User: The target is a bacterial peroxiredoxin family protein.

Target sequence: MVDKKTIIVFSGDMDKVMASLIIANGAAAMGSEVTMFFTFWGLNTLRKAKKIKVKKDFMEKMFGWMMPRGTEKMGLSKMNYLGMGAAMMKSIMKKKNVSSLPDLLESAQMMGVKMIACTMSMDVMGIREEELIDGIELAGVASYLGEADEANVNLFI

Starting minibinder sequence: GYSKETKKLVKLALKKIFRVAQKTDDKKKIRKLIKFLDRKKEKYKNDPEIVKLADEQIRILEKRL

Co-folded model of the target and the binder:
Amino acid sequence: MVDKKTIIVFSGDMDKVMASLIIANGAAAMGSEVTMFFTFWGLNTLRKAKKIKVKKDFMEKMFGWMMPRGTEKMGLSKMNYLGMGAAMMKSIMKKKNVSSLPDLLESAQMMGVKMIACTMSMDVMGIREEELIDGIELAGVASYLGEADEANVNLFI
Amino acid sequence: GYSKETKKLVKLALKKIFRVAQKTDDKKKIRKLIKFLDRKKEKYKNDPEIVKLADEQIRILEKRL
């Protein structure tokens, strides 16, 4: 039997997203099938760094403008101090030669970690499919629950 | 230096990535993987097993381009 794990990524904070990707990378490397389900603030992890022109109404444009795009622009859940904490953390990680969030995301995809963007959350937050990086599956909670029913580890971050 | 456990996980990750890459004929993805392996080879240059593994994987992938 293939060992299966799921991770819900609700948080868009750098430290929490990093933890989810470290776990996903480790589990996949050790032979588990891993599914990550990105919902609400976690969806920002999957947004392309480069702006893509898509047709949006005013509220959707306001959400897009206010939210961080991708793993490079995230803040910390604690000790963020208007972004200074995140900048300090990135500097420490570079000095200590620790993998960055973009590197962890790339590695997870290369190992075949399944990444699902929650369609309902995308609608609420005004995030369009064209804004997402390649290799992302669009699905709802029912699809996640189907994955989770077959897993022996289910995490919410 | 990197811990013994970290080096073990890197080797497992590279092996997993290579197995997944065998399922695609997309030359763009193969070129991206070769660049990724070059970066890992430099990052772990002091571990001859990681370097040897990455070099062998690169040689095999280059034949598919």

All structures and binding outcomes here are predictions, with no measurements behind them.

The first mutant is L12->A, in binder helix 1, where the leucine rests against target A29. Is it a downgrade from the starting sequence?

Reply: No, it is predicted to be essentially a lateral move, so it is not kept. Alanine still reaches target A29, which suggests this contact needs little bulk.

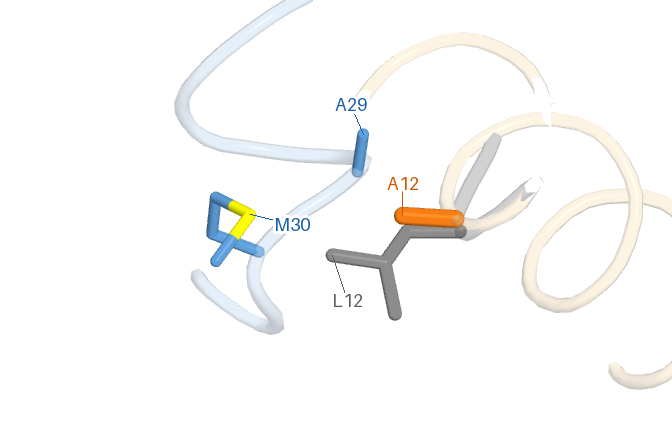
L12->A beside target A29 and M30, with the old side chain gray, the new one orange and target residues blue. Throughout, dashed lines are the polar contacts of just the one model drawn; the text counts only contacts that most of the models share.

User: Binder F36, in helix 2, lies against target E106, S107 and M110. Is the effect of F36->L on affinity positive, negative, or null?

Reply: Negative, by prediction. The mutant has no reliable modelled placement on the target. Leucine may be too small to replace the ring's broad packing surface.

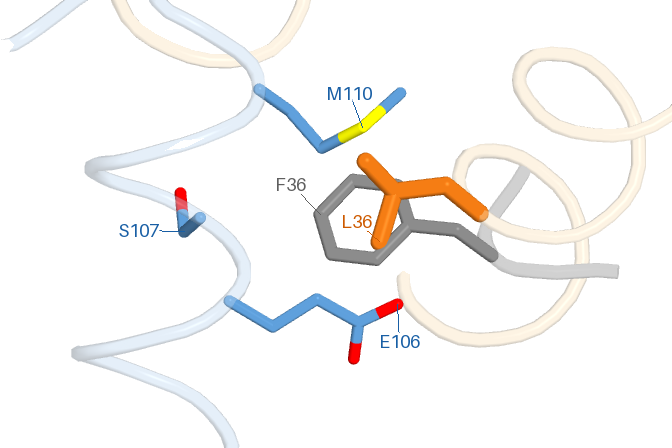
F36->L with target E106, S107 and M110.

User: In helix 1, L9 grazes target A29 and M30, while A13 sits against target M111. What does L9->E with A13->D do to affinity?

Reply: It reduces predicted affinity and leaves the binding position uncertain. Negative charges probably suit this nonpolar patch poorly, though neither substitution can be blamed alone.

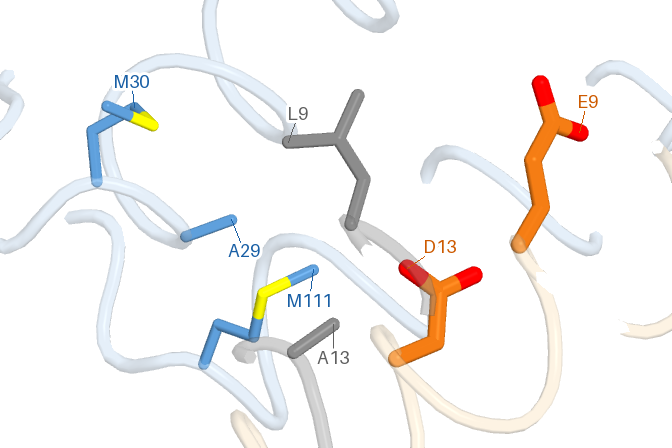
L9->E and A13->D with target A29, M30 and M111.

User: K16, in helix 1, hydrogen-bonds to the target's A28 backbone and leans on its M111. Is K16->I a downgrade from the parent sequence?

Reply: Yes, a predicted downgrade, with no dependable bound arrangement. Isoleucine is shorter and its side chain cannot donate a hydrogen bond, either of which may matter.

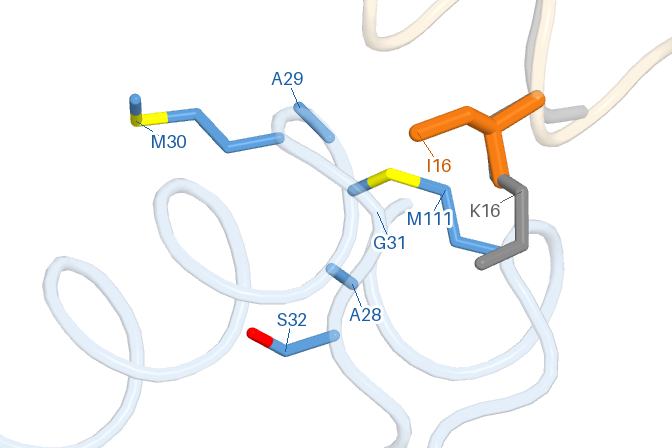
K16->I laid onto the earlier design's pose, with target A28 through S32 and M111.

User: Back at binder A13, against target M111, is the effect of A13->L positive, negative, or null?

Reply: The computed effect is negative, and the binder cannot be placed with confidence. Leucine is nonpolar, but its branched shape may fit badly here.

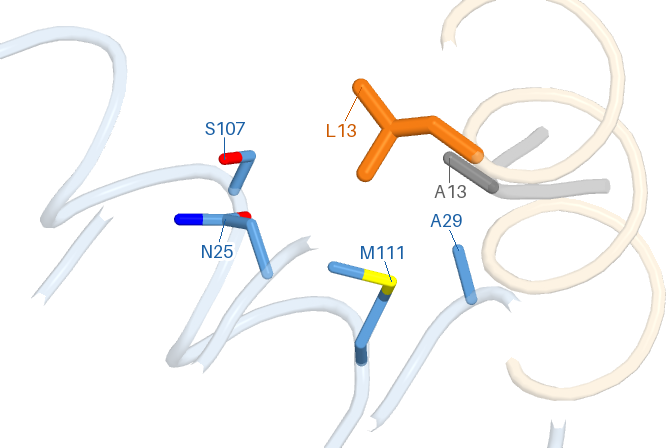
A13->L with target N25, A29, S107 and M111.

User: I17, in helix 1, contacts target M110 and M111. What does I17->T do to affinity?

Reply: It leaves predicted affinity about the same, so the starting design remains the parent sequence. Threonine keeps only the M110 contact, while binder K16 gains a hydrogen bond to the target's S32 backbone, perhaps offsetting the loss.

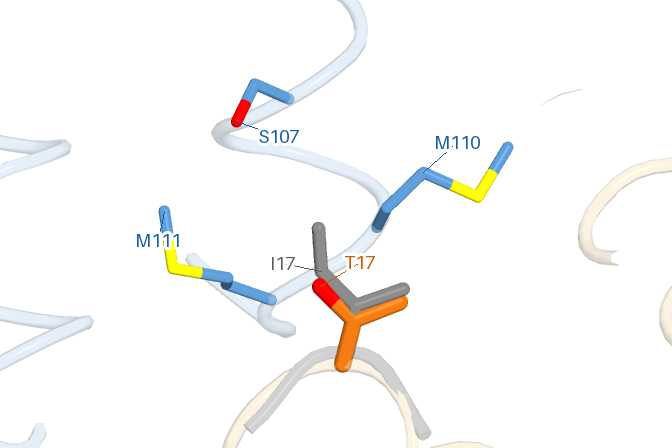
I17->T with target S107, M110 and M111.

User: Binder A13 sits against target M111, and L33, in helix 2, just brushes target M110. Is A13->M with L33->I a downgrade?

Reply: No, a large predicted upgrade, and both enter the parent sequence. M13 still meets target M111, I33 only brushes target M110, and binder K16 loses its bond to target A28, so the contacts do not explain the gain. Flexible methionine may fit where leucine does not, but neither substitution is tested alone.

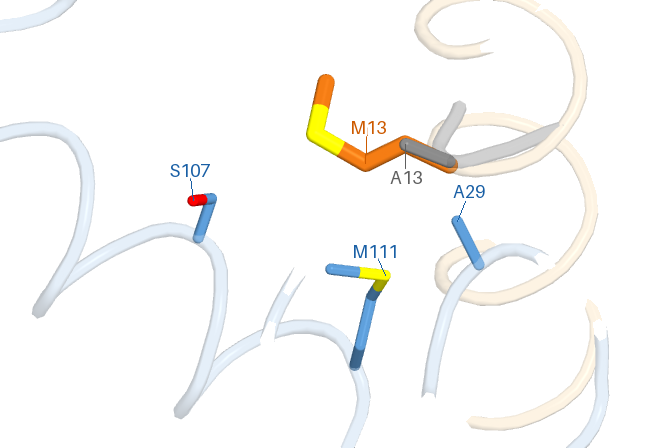
A13->M with target A29, S107 and M111.

User: Y2, in a binder loop, rests on target N97. Is the effect of Y2->A positive, negative, or null?

Reply: Essentially null in the predictions. Alanine makes no steady contact, but binder L9, I33 and K43 now pack against target G26, M110 and N97, respectively, which may compensate.

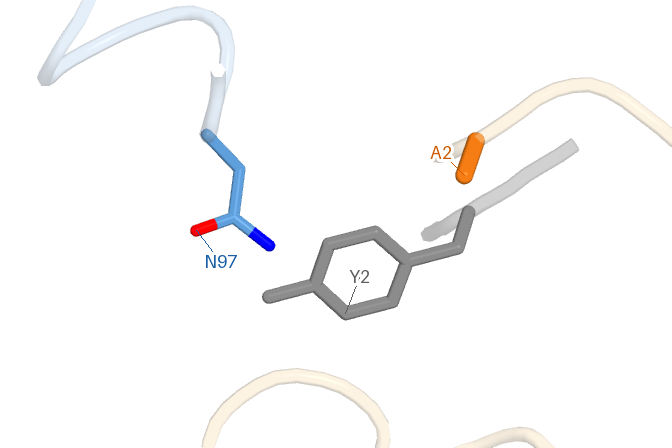
Y2->A with target N97.

User: The parent sequence still has Y2 against target N97. What does Y2->F do to affinity?

Reply: It leaves computed affinity about level, so tyrosine stays. Phenylalanine keeps the N97 contact, and binder I33 settles against target M110. The hydroxyl appears dispensable.

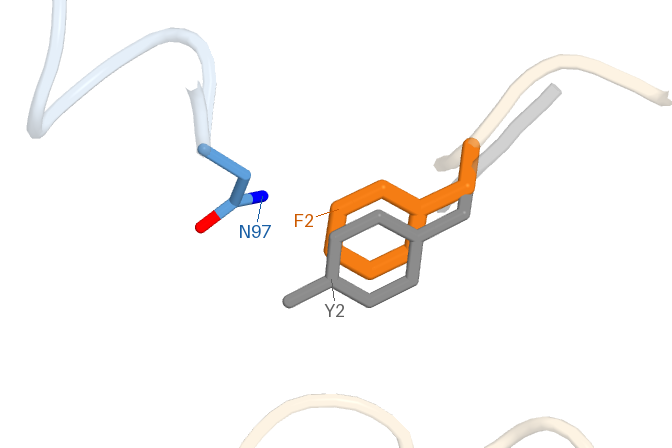
Y2->F with target N97.

User: Binder K16 now simply leans on target M111. Is K16->L a downgrade?

Reply: Yes, a large predicted downgrade. The binder shifts, putting L16 against target N25, G26 and A29. Its L9 meets target I22 and L104, its M13 trades target M111 for D103, and its L12 leaves target A29. Together with the isoleucine result, this suggests position 16 needs a long side chain with a polar or charged tip.

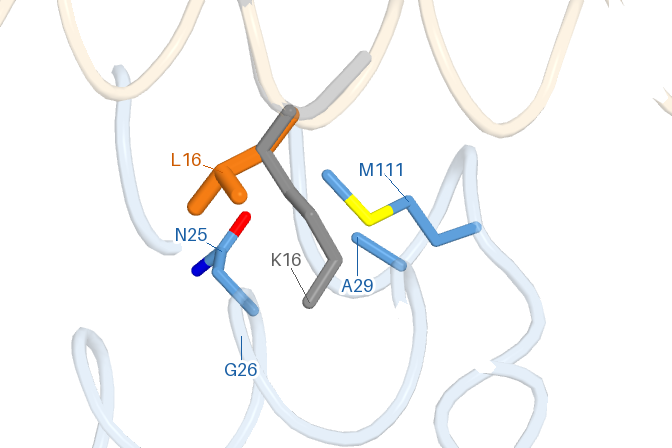
K16->L, with the old binder laid onto the new pose, beside target N25, G26, A29 and M111.

User: For that same lysine on target M111, is the effect of K16->R positive, negative, or null?

Reply: Positive, by prediction, and R16 joins the parent sequence. It keeps the packing, hydrogen-bonds to the target backbone at A28, S32 and M111, and forms a salt bridge with target E33. Arginine's broad, charged tip has several donors, probably letting it engage more oxygens at once than lysine can.

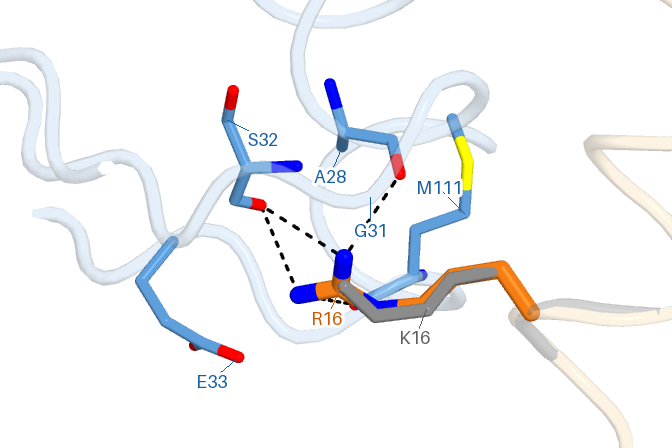
K16->R with target A28, G31, S32, E33 and M111.

User: In helix 2, K32 skims target M110 and D134, and R39 forms a salt bridge with target E106. What does K32->N with R39->M do to affinity?

Reply: It reduces predicted affinity. N32 skims only target M110, and M39 hardly reaches target E106. The lost salt bridge is a plausible cause, but two positive charges disappear together.

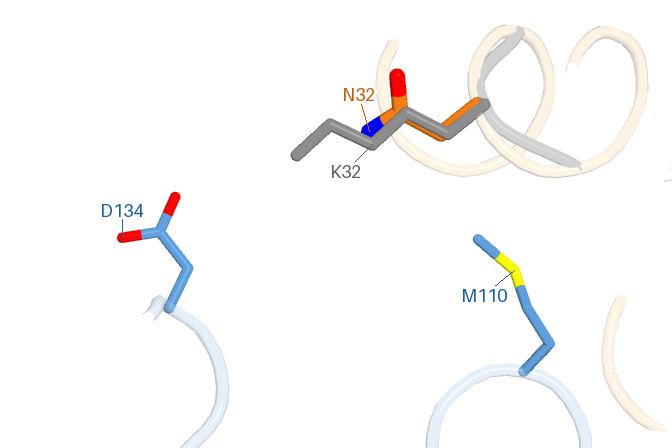
K32->N with target M110 and D134.

User: V20, in helix 1, presses on target M111, while K43, in helix 2, lightly touches target S99. Is V20->A with K43->R a downgrade?

Reply: Yes, a large one in the predictions. R43 contacts target N97, hydrogen-bonds to the target's V98 backbone and forms a salt bridge with its D103. However, A20 merely grazes target M110, and binder R16 loses its bridge to target E33 while gaining packing on A28. The losses around M111 and E33 may outweigh the gains, though the substitutions' effects cannot be separated.

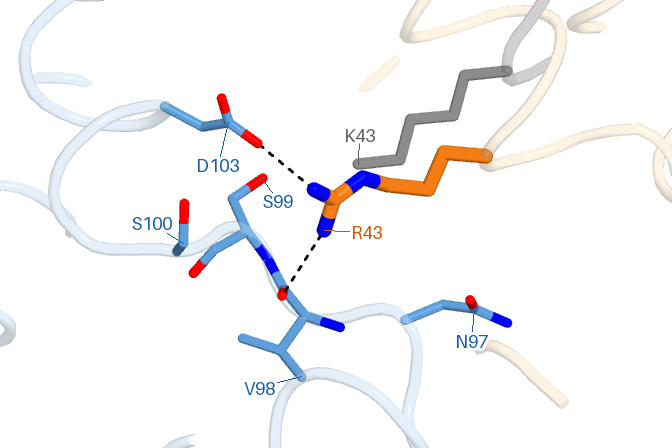
K43->R with target N97, V98, S99, S100 and D103.

User: Binder R39 pairs with target E106. Is the effect of R39->K positive, negative, or null?

Reply: The predicted effect is about null, so arginine stays. Lysine preserves the salt bridge, and binder R16 adds packing against target A28. Either positive side chain seems to serve at 39.

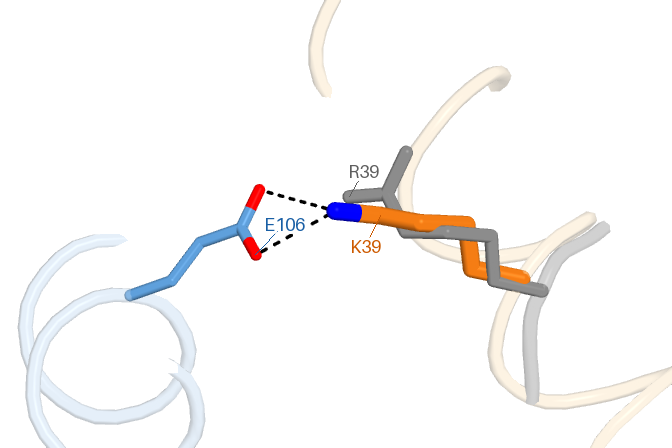
R39->K with target E106.

User: L9, in helix 1, now only grazes target A29. What does L9->Y do to affinity?

Reply: It raises predicted affinity and is carried forward. Tyrosine lies against target N25 and A29, and binder R16 gains packing on target A28. The larger ring probably spans a gap to this target helix that leucine leaves open.

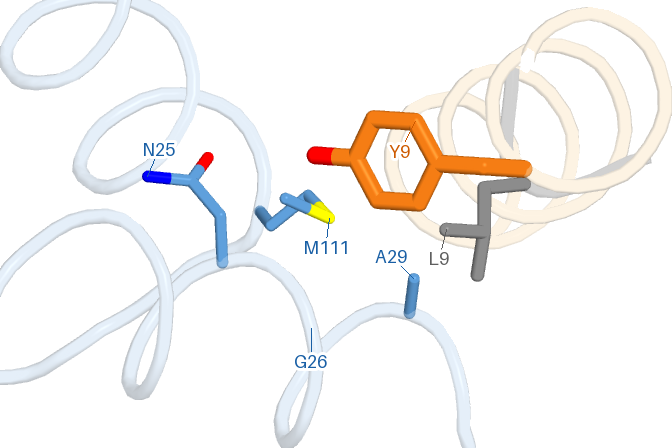
L9->Y with target N25, G26, A29 and M111.

User: Binder F36 still covers target E106, S107 and M110. Is F36->W a downgrade?

Reply: Yes, a predicted downgrade. Tryptophan touches the same residues, and binder Y9 adds target G26, so the contacts offer no explanation. Since leucine also fares worse, the site may favor phenylalanine's size and shape.

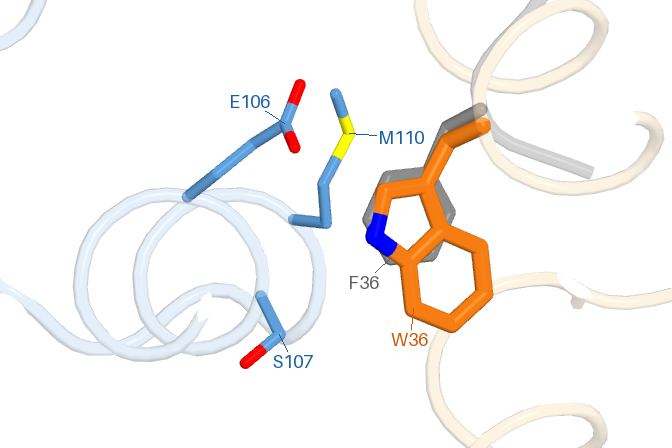
F36->W with target E106, S107 and M110.

User: Binder K29, in helix 2, has no consistent target contact. Is the effect of K29->R positive, negative, or null?

Reply: Roughly null, by prediction, and lysine stays. Arginine just reaches target Q109, probably too lightly to matter.

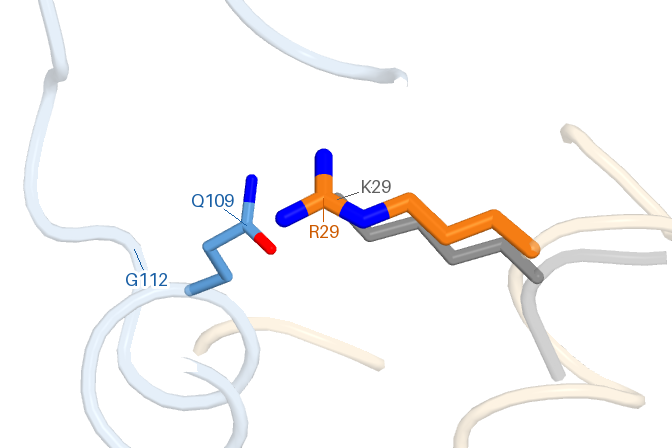
K29->R with target Q109 and G112.

User: Binder I17 lies against target M110 and M111. What does I17->V do to affinity?

Reply: It raises predicted affinity and enters the parent sequence. Valine touches both methionines too, so the contacts do not show why. It may fit more comfortably by being smaller, while keeping the nonpolar surface that similarly sized threonine partly lacks, although threonine is tested in an earlier parent sequence.

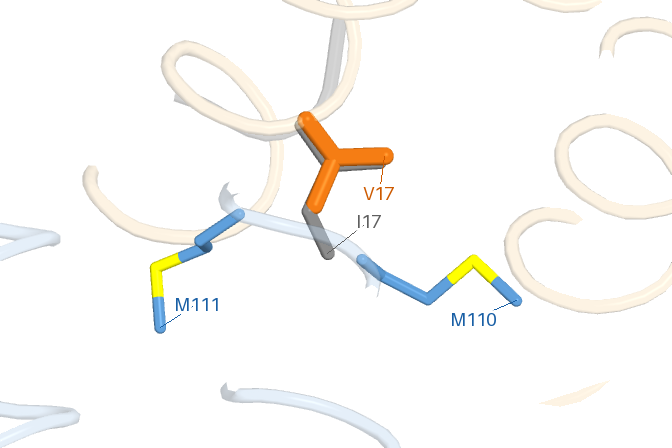
I17->V with target M110 and M111.

User: Which design is best overall?

Reply: The one carrying L9->Y, A13->M, K16->R, I17->V and L33->I. It is predicted to bind far better than the start, with a confidently modelled interface.

Final sequence: GYSKETKKYVKLMLKRVFRVAQKTDDKKKIRKIIKFLDRKKEKYKNDPEIVKLADEQIRILEKRL

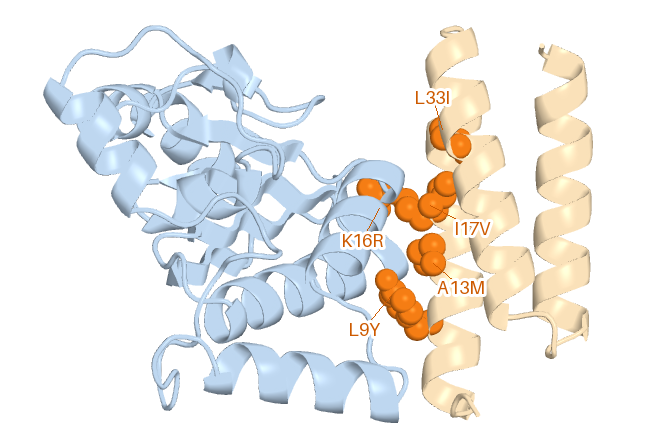
The whole final complex, target pale blue and binder pale orange, with side chains that differ from the start as orange spheres.

User: What does this target want from a binder?

Reply: The predictions favor nonpolar packing around target M110 and M111, supplied by binder M13, V17, V20 and F36. Fit seems to matter more than bulk, with valine preferred at 17 and phenylalanine at 36. The support for M13 comes only in combination with I33.

Around that core, they favor tyrosine at binder position 9 against target N25 and A29, arginine at 16 to engage the target's backbone and E33, and probably a positive charge at 39 facing target E106. Binder positions 2, 12 and 29 tolerate the substitutions tried.

They disfavor branched nonpolar residues at binder position 16, leucine at 13, and leucine or tryptophan at 36. Among paired changes, they disfavor acids at 9 and 13, removing the charges at 32 and 39, and shrinking V20 alongside K43->R, despite that arginine's new contacts.